Nanobody variants against a Lachnospira XRE-family helix-turn-helix domain

The target is the XRE-family HTH domain of a DNA-binding transcriptional regulator from Lachnospira: MNQQIGKRIKQLRTEKDLSREDLALKIGISTAQLYRIETKGANFSTETLIELCKYFNVDSNYILDGVITDYFIKNKIKDIINDWI

Starting nanobody, numbered sequentially along the chain: QVQLQESGGGLVQPGGSLRLSCAASGSISSFNVVGWYRQTPGNQRELVATISNGGNTYYADSLKGRFTISRENAENTVYLQMNSLKPEDTAIYYCKYTDLFSDDGDEIYWGQGTQVTVSS

Modelled complex:
């Protein structure tokens, strides 16, 4: 289970072309900790989960379970609209 | 172990359209991200768009609304549809394949590049 969570985080980071250093800085953890999260399924805090959700604009159930909800789709649309303005 | 072949570049007038293709062959994994990047002489490669094996897409902020990335998994091919092209879109466009399957590190493959020139 935790390995799949780490893989989804790695995929999100790769989609935005971010280094581990860049993402780790943004979400307030060390690069080494992010490496362990992504590759070894290491545990992380609820605060780190919240920062990941905020940064990637995804719901926590996507990171935890890989499920995309209607709420996530609405937020992606809002981001597209905001970037146009 | 992965070979990438870009195609679809060329000369087009401003306002025109092109469709780039990136065909992947070899040891294709089921856990990957494919991206299009572009580069002008003397500058770093700039991300254009990415698509994951599950179809999730990301676009660079400056390009939203004009470019569309898509993929055909049965043919291992990723497309970049470029509309409303401007002279500033002139660049060599590169396909990047990132295999995320290995826990030890990402395997990254680049194509040879295809030239897009937007000029009147």
């Amino acid at each position: 289970m935790n390995q799949q969570i780490g893989k989804r985080i790695k995929q999100l980071r790769t989609e935005k072309d971010l280094s581990r250093e860049d993402l780790a800085l943004k979400i307030g953890i060390s690069t080494a900790q992010l490496y362990r999260i992504e590759t070894k399924g290491a545990n992380f805090s609820t605060e780190t989960l919240i920062e990941l959700c905020k940064y990637f604009n995804v719901d926590s159930n996507y990171i935890l379970d890989g499920v995309i909800t209607d709420y996530f789709i609405k937020n992606k649309i809002k981001d597209i609209i905001n970037d146009w303005i | 172990q992965v070979q990438l072949q870009e195609s679809g570049g060329g000369l087009v007038q401003p306002g025109g359209s092109l469709r780039l293709s990136c065909a992947a062959s070899g040891s294709i994994s089921s856990f990957n991200v494919v991206g299009w990047y572009r580069q002008t002489p003397g500058n770093q490669r700039e991300l254009v768009a990415t698509i994951s094996n599950g179809g999730n897409t990301y676009y660079a902020d400056s390009l939203k609304g004009r470019f569309t990335i898509s993929r055909e998994n049965a043919e291992n091919t990723v497309y970049l549809q470029m509309n409303s092209l401007k002279p500033e879109d002139t660049a060599i466009y590169y396909c990047k394949y990132t295999d995320l399957f290995s826990d030890d590190g990402d395997e990254i493959y680049w194509g040879q590049g295809t030239q897009v020139t937007v000029s009147s």

All structures and rankings come from a model's predictions of binding, and none was measured.

1. V33W, in CDR1, ranked worse than the starting design, which remained the template. Val33 had rested against Thr14 and Glu15 on a target helix, and with tryptophan there the model could not place the binder reliably. The indole ring may be too large for a space that suits a small branched side chain.

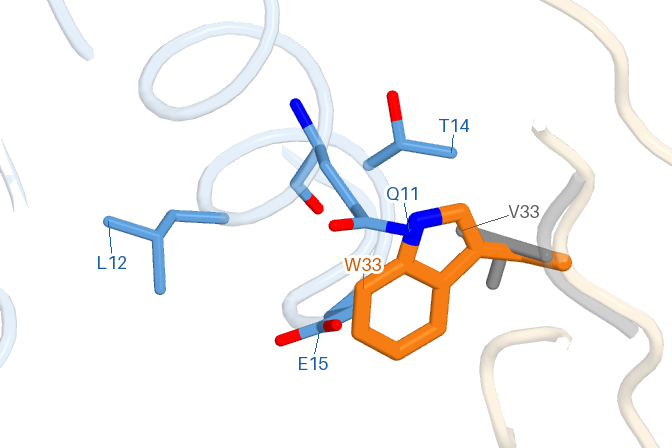
V33W laid onto the template's pose near target Gln11, Thr14 and Glu15, with the old side chain gray, the new one orange and target residues blue. The close-ups each come from a single predicted structure, whose polar contacts are dashed; some don't hold up in repeat predictions, and the text doesn't count them.

2. G54N, in CDR2, ranked better and became the template. Gly54 had no consistent contact with the target, whereas Asn54 formed a hydrogen bond with target Tyr62. The gain probably came from adding a small polar side chain within reach of a partner that glycine could not engage.

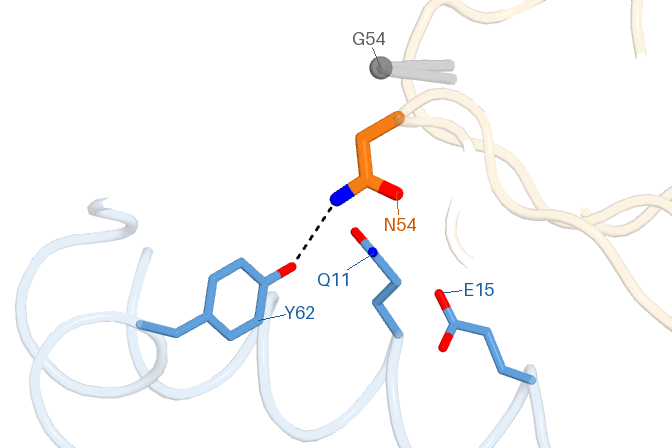
G54N with target Gln11, Glu15 and Tyr62.

3. The CDR3 mutation D103T ranked far worse than the template. Asp103 had formed a salt bridge with target Lys7 and lain against target Thr39, while the variant had no dependable pose. Threonine cannot pair charges with lysine, and its branched shape may also have disturbed the loop.

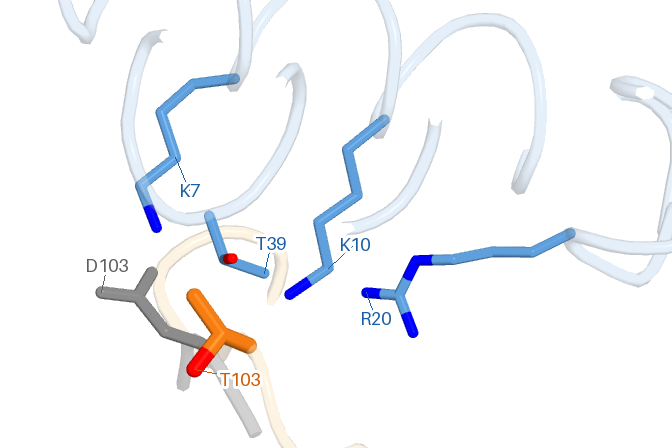
D103T laid onto the template's pose, with target Lys7, Lys10, Arg20 and Thr39.

4. With N56R, in CDR2, the design ranked far better, and the mutation joined G54N in the template. Asn56 had only grazed the target in the preceding model. Arg56 packed against target Leu12, Glu15 and Tyr62 and made a salt bridge with Glu15, while the backbone of binder Asn32 gained a hydrogen bond to target Gln11. Arginine seems to suit this site because its long stem can cover nonpolar surface while its charged tip meets the acid.

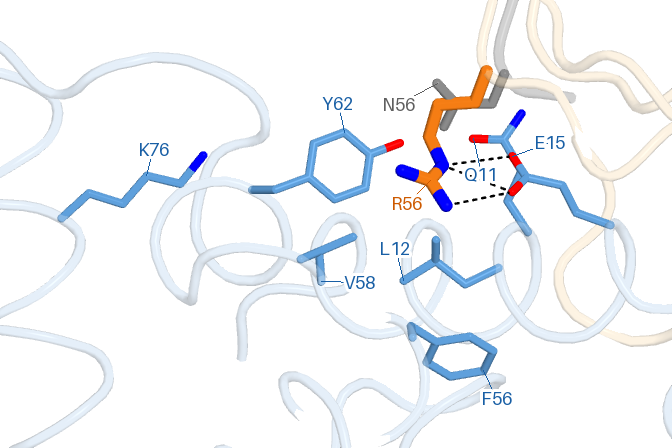
N56R with target Leu12, Glu15, Tyr62 and their neighbors.

5. Y58N, also in CDR2, ranked worse. Tyr58 had lain across target Glu15 and Lys16, and Asn58 replaced that packing with hydrogen bonds to Lys16 and the Glu15 backbone. Elsewhere, binder Ser102 and Asp104 gained hydrogen bonds to target Lys10 and Tyr35, respectively, and binder Asn32 lost its bond to target Gln11. The new polar contacts apparently did not make up for the surface the ring had covered.

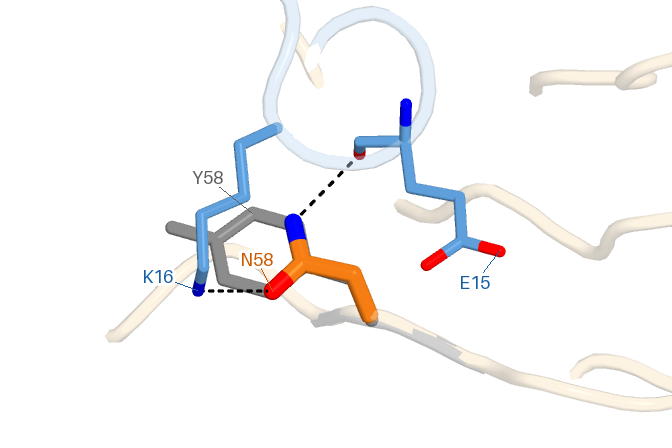
Y58N with target Glu15 and Lys16, the old binder laid onto the new pose.

6. K96G, at the base of CDR3, ranked far worse. Lys96 had formed a salt bridge with Asp17, in a target loop, and the glycine variant could not be positioned with confidence. Either the lost charge pair or the added backbone flexibility could have been responsible.

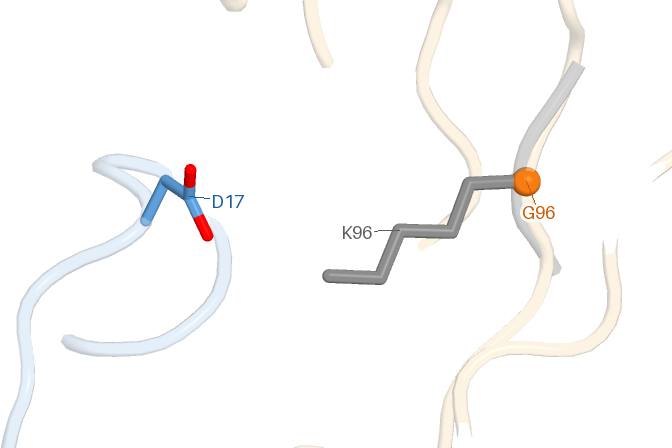
K96G laid onto the template's pose, with target Asp17.

7. K96A likewise ranked far worse. Alanine cannot make the salt bridge to target Asp17, and again no reliable complex emerged. Since alanine lacks glycine's unusual flexibility, the two results together point to the missing lysine side chain as the likely cause.

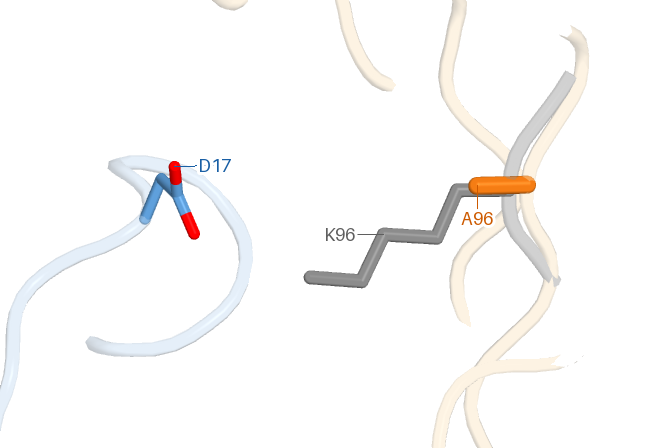
K96A laid onto the template's pose, with target Asp17.

8. The CDR3 variant L100Y ranked worse. Leu100 had sat against Lys10, Gln11 and Thr14 on the target helix. Tyr100 still packed on Thr14 and formed hydrogen bonds with target Asp17 and, through its backbone, Lys10, but the binder adopted a different pose. The longer, rigid ring may not have fitted where leucine did, so the new bonds belonged to another, less favored arrangement.

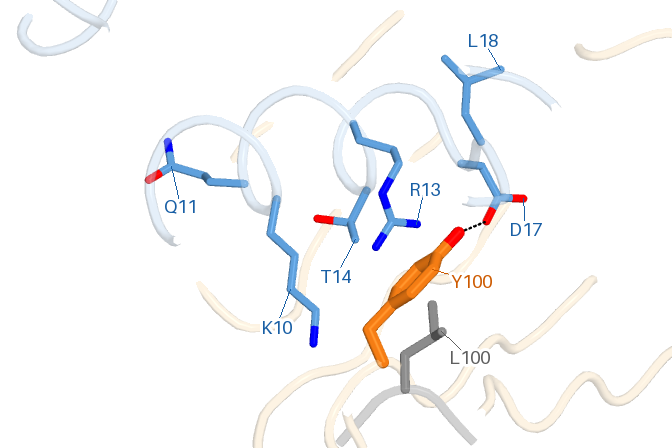
L100Y with target Lys10, Gln11, Thr14 and Asp17.

9. D103F/D106N, both in CDR3, ranked far worse. In this template Asp103 only brushed target Thr39, while Asp106 made a salt bridge with target Lys10. The variant's pose was too uncertain to interpret. Removing acidic groups from a loop facing target lysines is a plausible cause, though the two mutations cannot be separated and D103T had already fared badly alone.

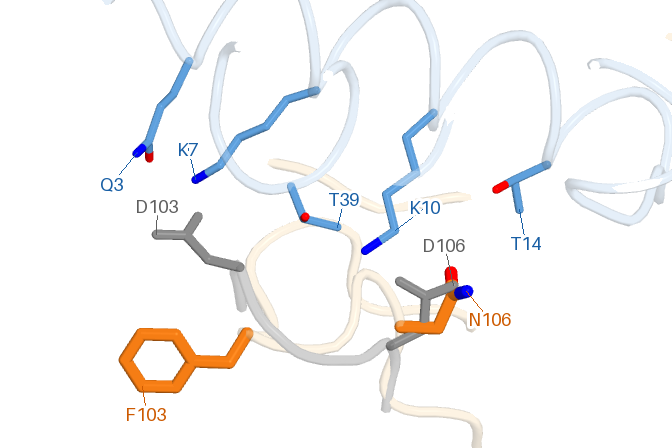
D103F/D106N laid onto the template's pose, with target Lys7, Lys10 and Thr39.

10. G105V, in CDR3, ranked about level with the template and was not kept. Neither glycine nor valine touched the target consistently, which probably explains why the added bulk was tolerated. A backbone hydrogen bond appeared between binder Ser102 and target Lys10 without any evident benefit.

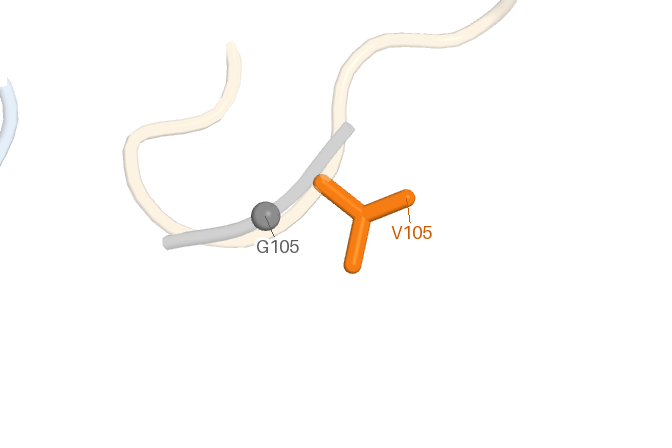
G105V, with no target residue close enough to be drawn.

11. Y58Q, in CDR2, ranked worse. Gln58 kept tyrosine's packing on target Glu15 but not on Lys16. Binder Arg56 also came away from target Leu12 and binder Asn32 lost its bond to target Gln11, although the Ser102 bond to target Lys10 appeared again. Together with Y58N, this suggests that a neutral amide covers too little of this patch.

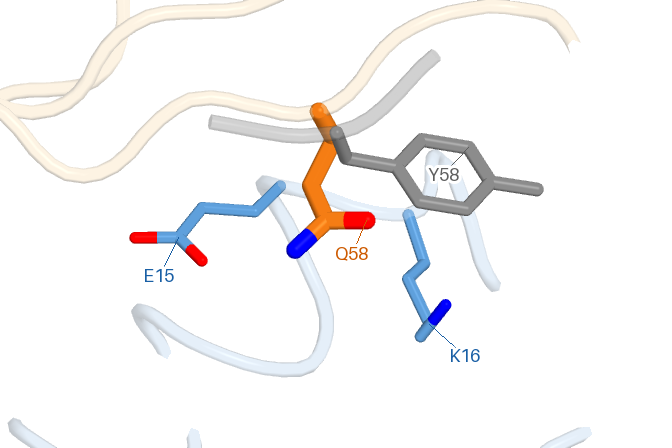
Y58Q with target Glu15 and Lys16.

12. R56L/D106W, spanning CDR2 and CDR3, ranked far worse. Arg56 had paired with target Glu15 while packing on Leu12 and Tyr62, and Asp106 had paired with target Lys10. With hydrophobic residues at both positions, the model settled on no clear binding mode. Losing these salt bridges probably mattered, but each mutation's share is unknown.

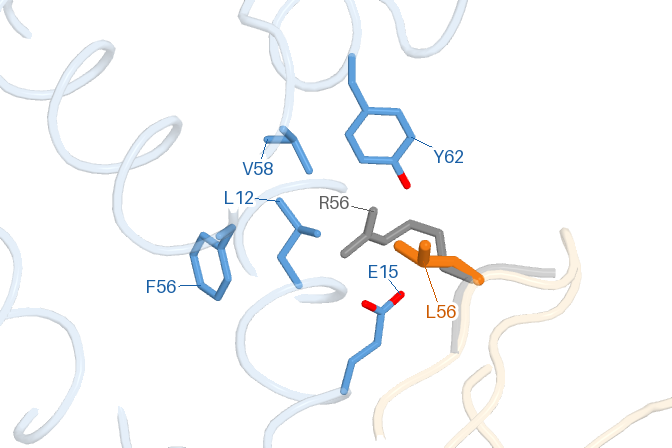
R56L laid onto the template's pose, with target Leu12, Glu15 and Tyr62.

13. The CDR2 pair S52A/N54D ranked worse. Ser52 had packed against and hydrogen-bonded to target Gln11 and Glu15, whereas Ala52 only packed on Gln11. Asp54 bonded to Gln11 in place of target Tyr62 and brought a negative charge close to Glu15. Binder Asn32 and Asn53 lost their bonds to Gln11 and Arg56 left target Leu12, while framework Leu47 gained contact with target Lys16. Both the missing hydroxyl and the charge repulsion could have contributed.

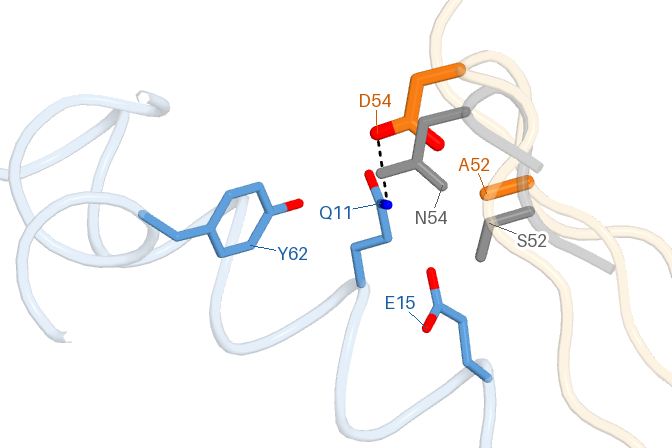
S52A/N54D with target Gln11, Glu15 and Tyr62.

14. F31L, in CDR1, left the ranking essentially unchanged and was not carried forward. Phe31 had packed on target Lys7 and Gln11, and Leu31 retained only the Lys7 contact, while the backbone of binder Ser102 bonded to target Lys10. A nonpolar side chain against the lysine's stem appears sufficient here, aromatic or not.

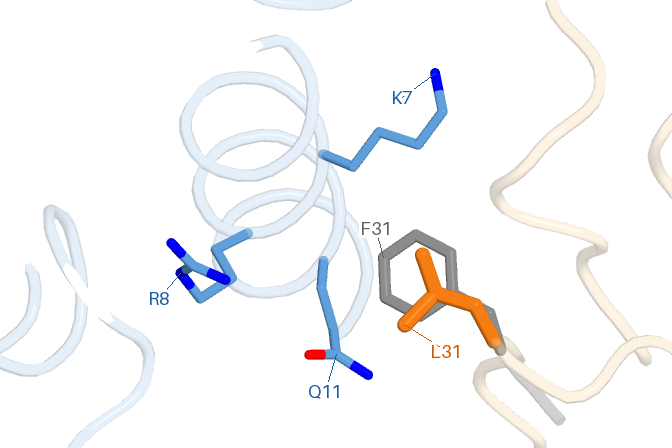
F31L with target Lys7, Arg8 and Gln11.

15. S52T/N54D, in CDR2, ranked far worse. Thr52 still packed on target Gln11 and Glu15 but made neither of serine's hydrogen bonds. Asp54 lost the bond to target Tyr62 and only skimmed Gln11. Binder Arg56 lost its packing on target Leu12, while Ser102 bonded to target Lys10. The drop exceeded that of S52A/N54D, which differs only at position 52, so threonine's branch may crowd the site and misdirect its hydroxyl.

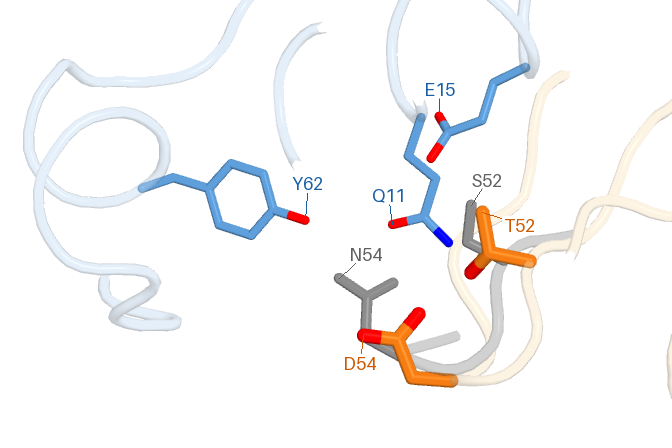
S52T/N54D with target Gln11, Glu15 and Tyr62.

16. On its own, S52G also ranked far worse. Gly52 had no stable contact where serine had bonded to target Gln11 and Glu15, and binder Asn32 and Asn53 lost their bonds to Gln11. New contacts from binder Leu47, Asn54 and Ser102, to target Lys16, Gln11 and Lys10 respectively, did not compensate. This variant isolates position 52 and suggests that serine helps organize the polar contacts around it.

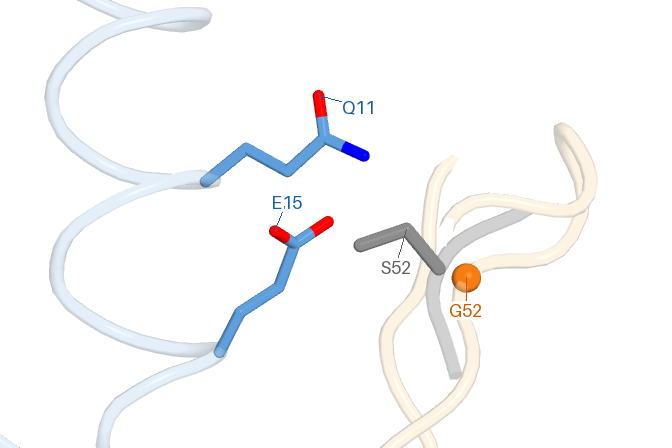
S52G with target Gln11 and Glu15.

17. Y58R/S102D, in CDR2 and CDR3, ranked better and became the template. Arg58 kept tyrosine's packing on target Glu15 and Lys16, added a salt bridge to Glu15, and reached target Phe56, packing on it and bonding to its backbone. It also put a positive charge near Lys16. Ser102 had scarcely touched target Lys10, whereas Asp102 formed a salt bridge with target Lys7.

Nearby, binder Phe31 gained contact with target Arg8, Asn54 with target Ile68, and Arg56 hydrogen-bonded to target Tyr62. Binder Asn32 and Ser52 lost their contacts with target Gln11. Better charge matching may explain the gain, but neither mutation was tried alone.

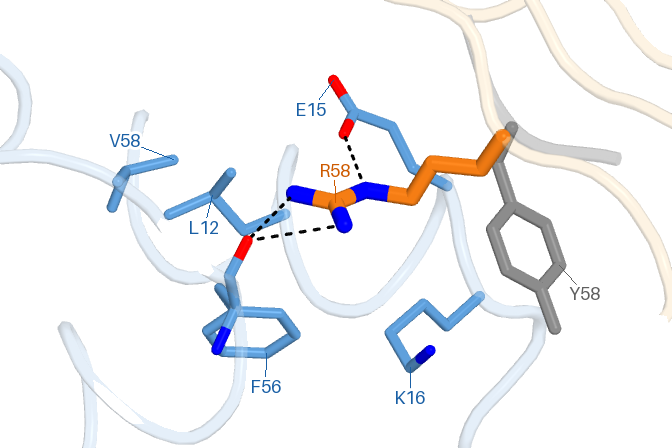
Y58R with target Glu15, Lys16 and Phe56.

18. F31R/D102Y, in CDR1 and CDR3, ranked far worse than the new template. Phe31 had packed on target Lys7, Arg8 and Gln11, and Asp102 had paired with Lys7. No trustworthy pose was found for the variant. An arginine facing this basic patch could be repelled just as the neighboring acid was removed, though either change might have dominated.

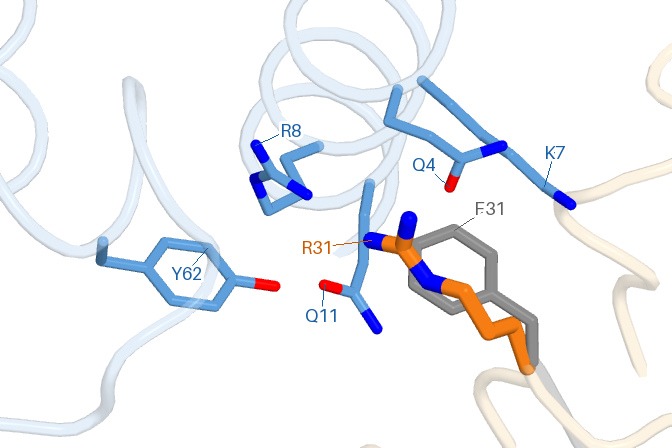
F31R laid onto the template's pose, with target Lys7, Arg8 and Gln11.

19. K96N/D104I, both in CDR3, ranked far worse. Lys96 and Asp104 had made salt bridges with target Asp17 and Arg20, respectively, and the variant's placement was unresolved. Given K96G and K96A, losing the lysine may have been enough, so this says little about Asp104 itself.

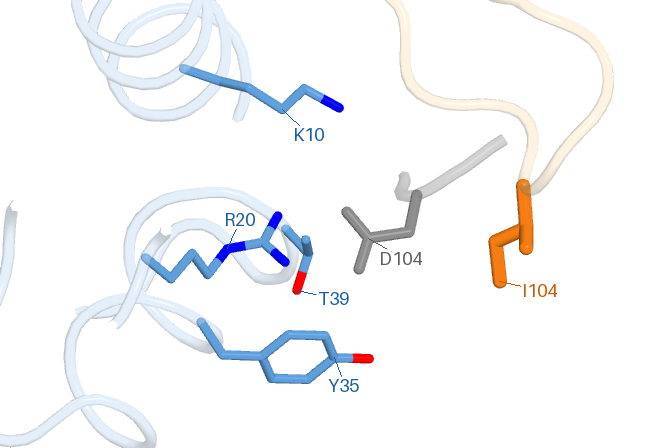
D104I laid onto the template's pose, with target Lys10, Arg20, Tyr35 and Thr39.

The best design was variant 17, carrying G54N/N56R/Y58R/S102D. It ranked far better than the start, and its predicted interface was moderately confident.

Final sequence: QVQLQESGGGLVQPGGSLRLSCAASGSISSFNVVGWYRQTPGNQRELVATISNNGRTRYADSLKGRFTISRENAENTVYLQMNSLKPEDTAIYYCKYTDLFDDDGDEIYWGQGTQVTVSS

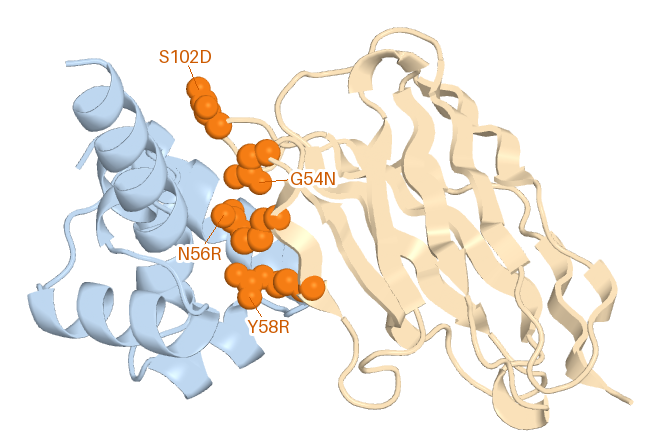
The final complex, with the target pale blue, the binder pale orange and side chains that differ from the start as orange spheres.

The predictions favor a binder that matches the charges along the target helix running from Lys7 to Lys16 and the loop after it. Target Glu15 is best met by a small hydroxyl at binder position 52 and by arginine at 56, which also covers target Leu12 and Tyr62. Position 58 favors a large side chain spanning target Glu15 and Lys16, either tyrosine or, alongside S102D, arginine. Asparagine suits position 54, and lysine at 96 appears essential for pairing with target Asp17.

The rest of CDR3 is favored to be acidic, with binder Asp102, Asp106 and Asp104 facing target Lys7, Lys10 and Arg20, although the evidence for each comes from paired mutations. Asp103 is worth retaining too. Nonpolar residues at binder positions 31, 33 and 100 supply packing along the helix, while position 105 tolerated valine without benefit.

The predictions argue against large aromatic rings at 33 or 100, neutral amides at 58, replacing Ser52 or Lys96, and stripping acids from CDR3. More tentatively, they disfavor an acid at 54 near target Glu15 and a base at 31 near target Lys7 and Arg8. Extra hydrogen bonds did not rescue variants that gave up packing or shifted the pose.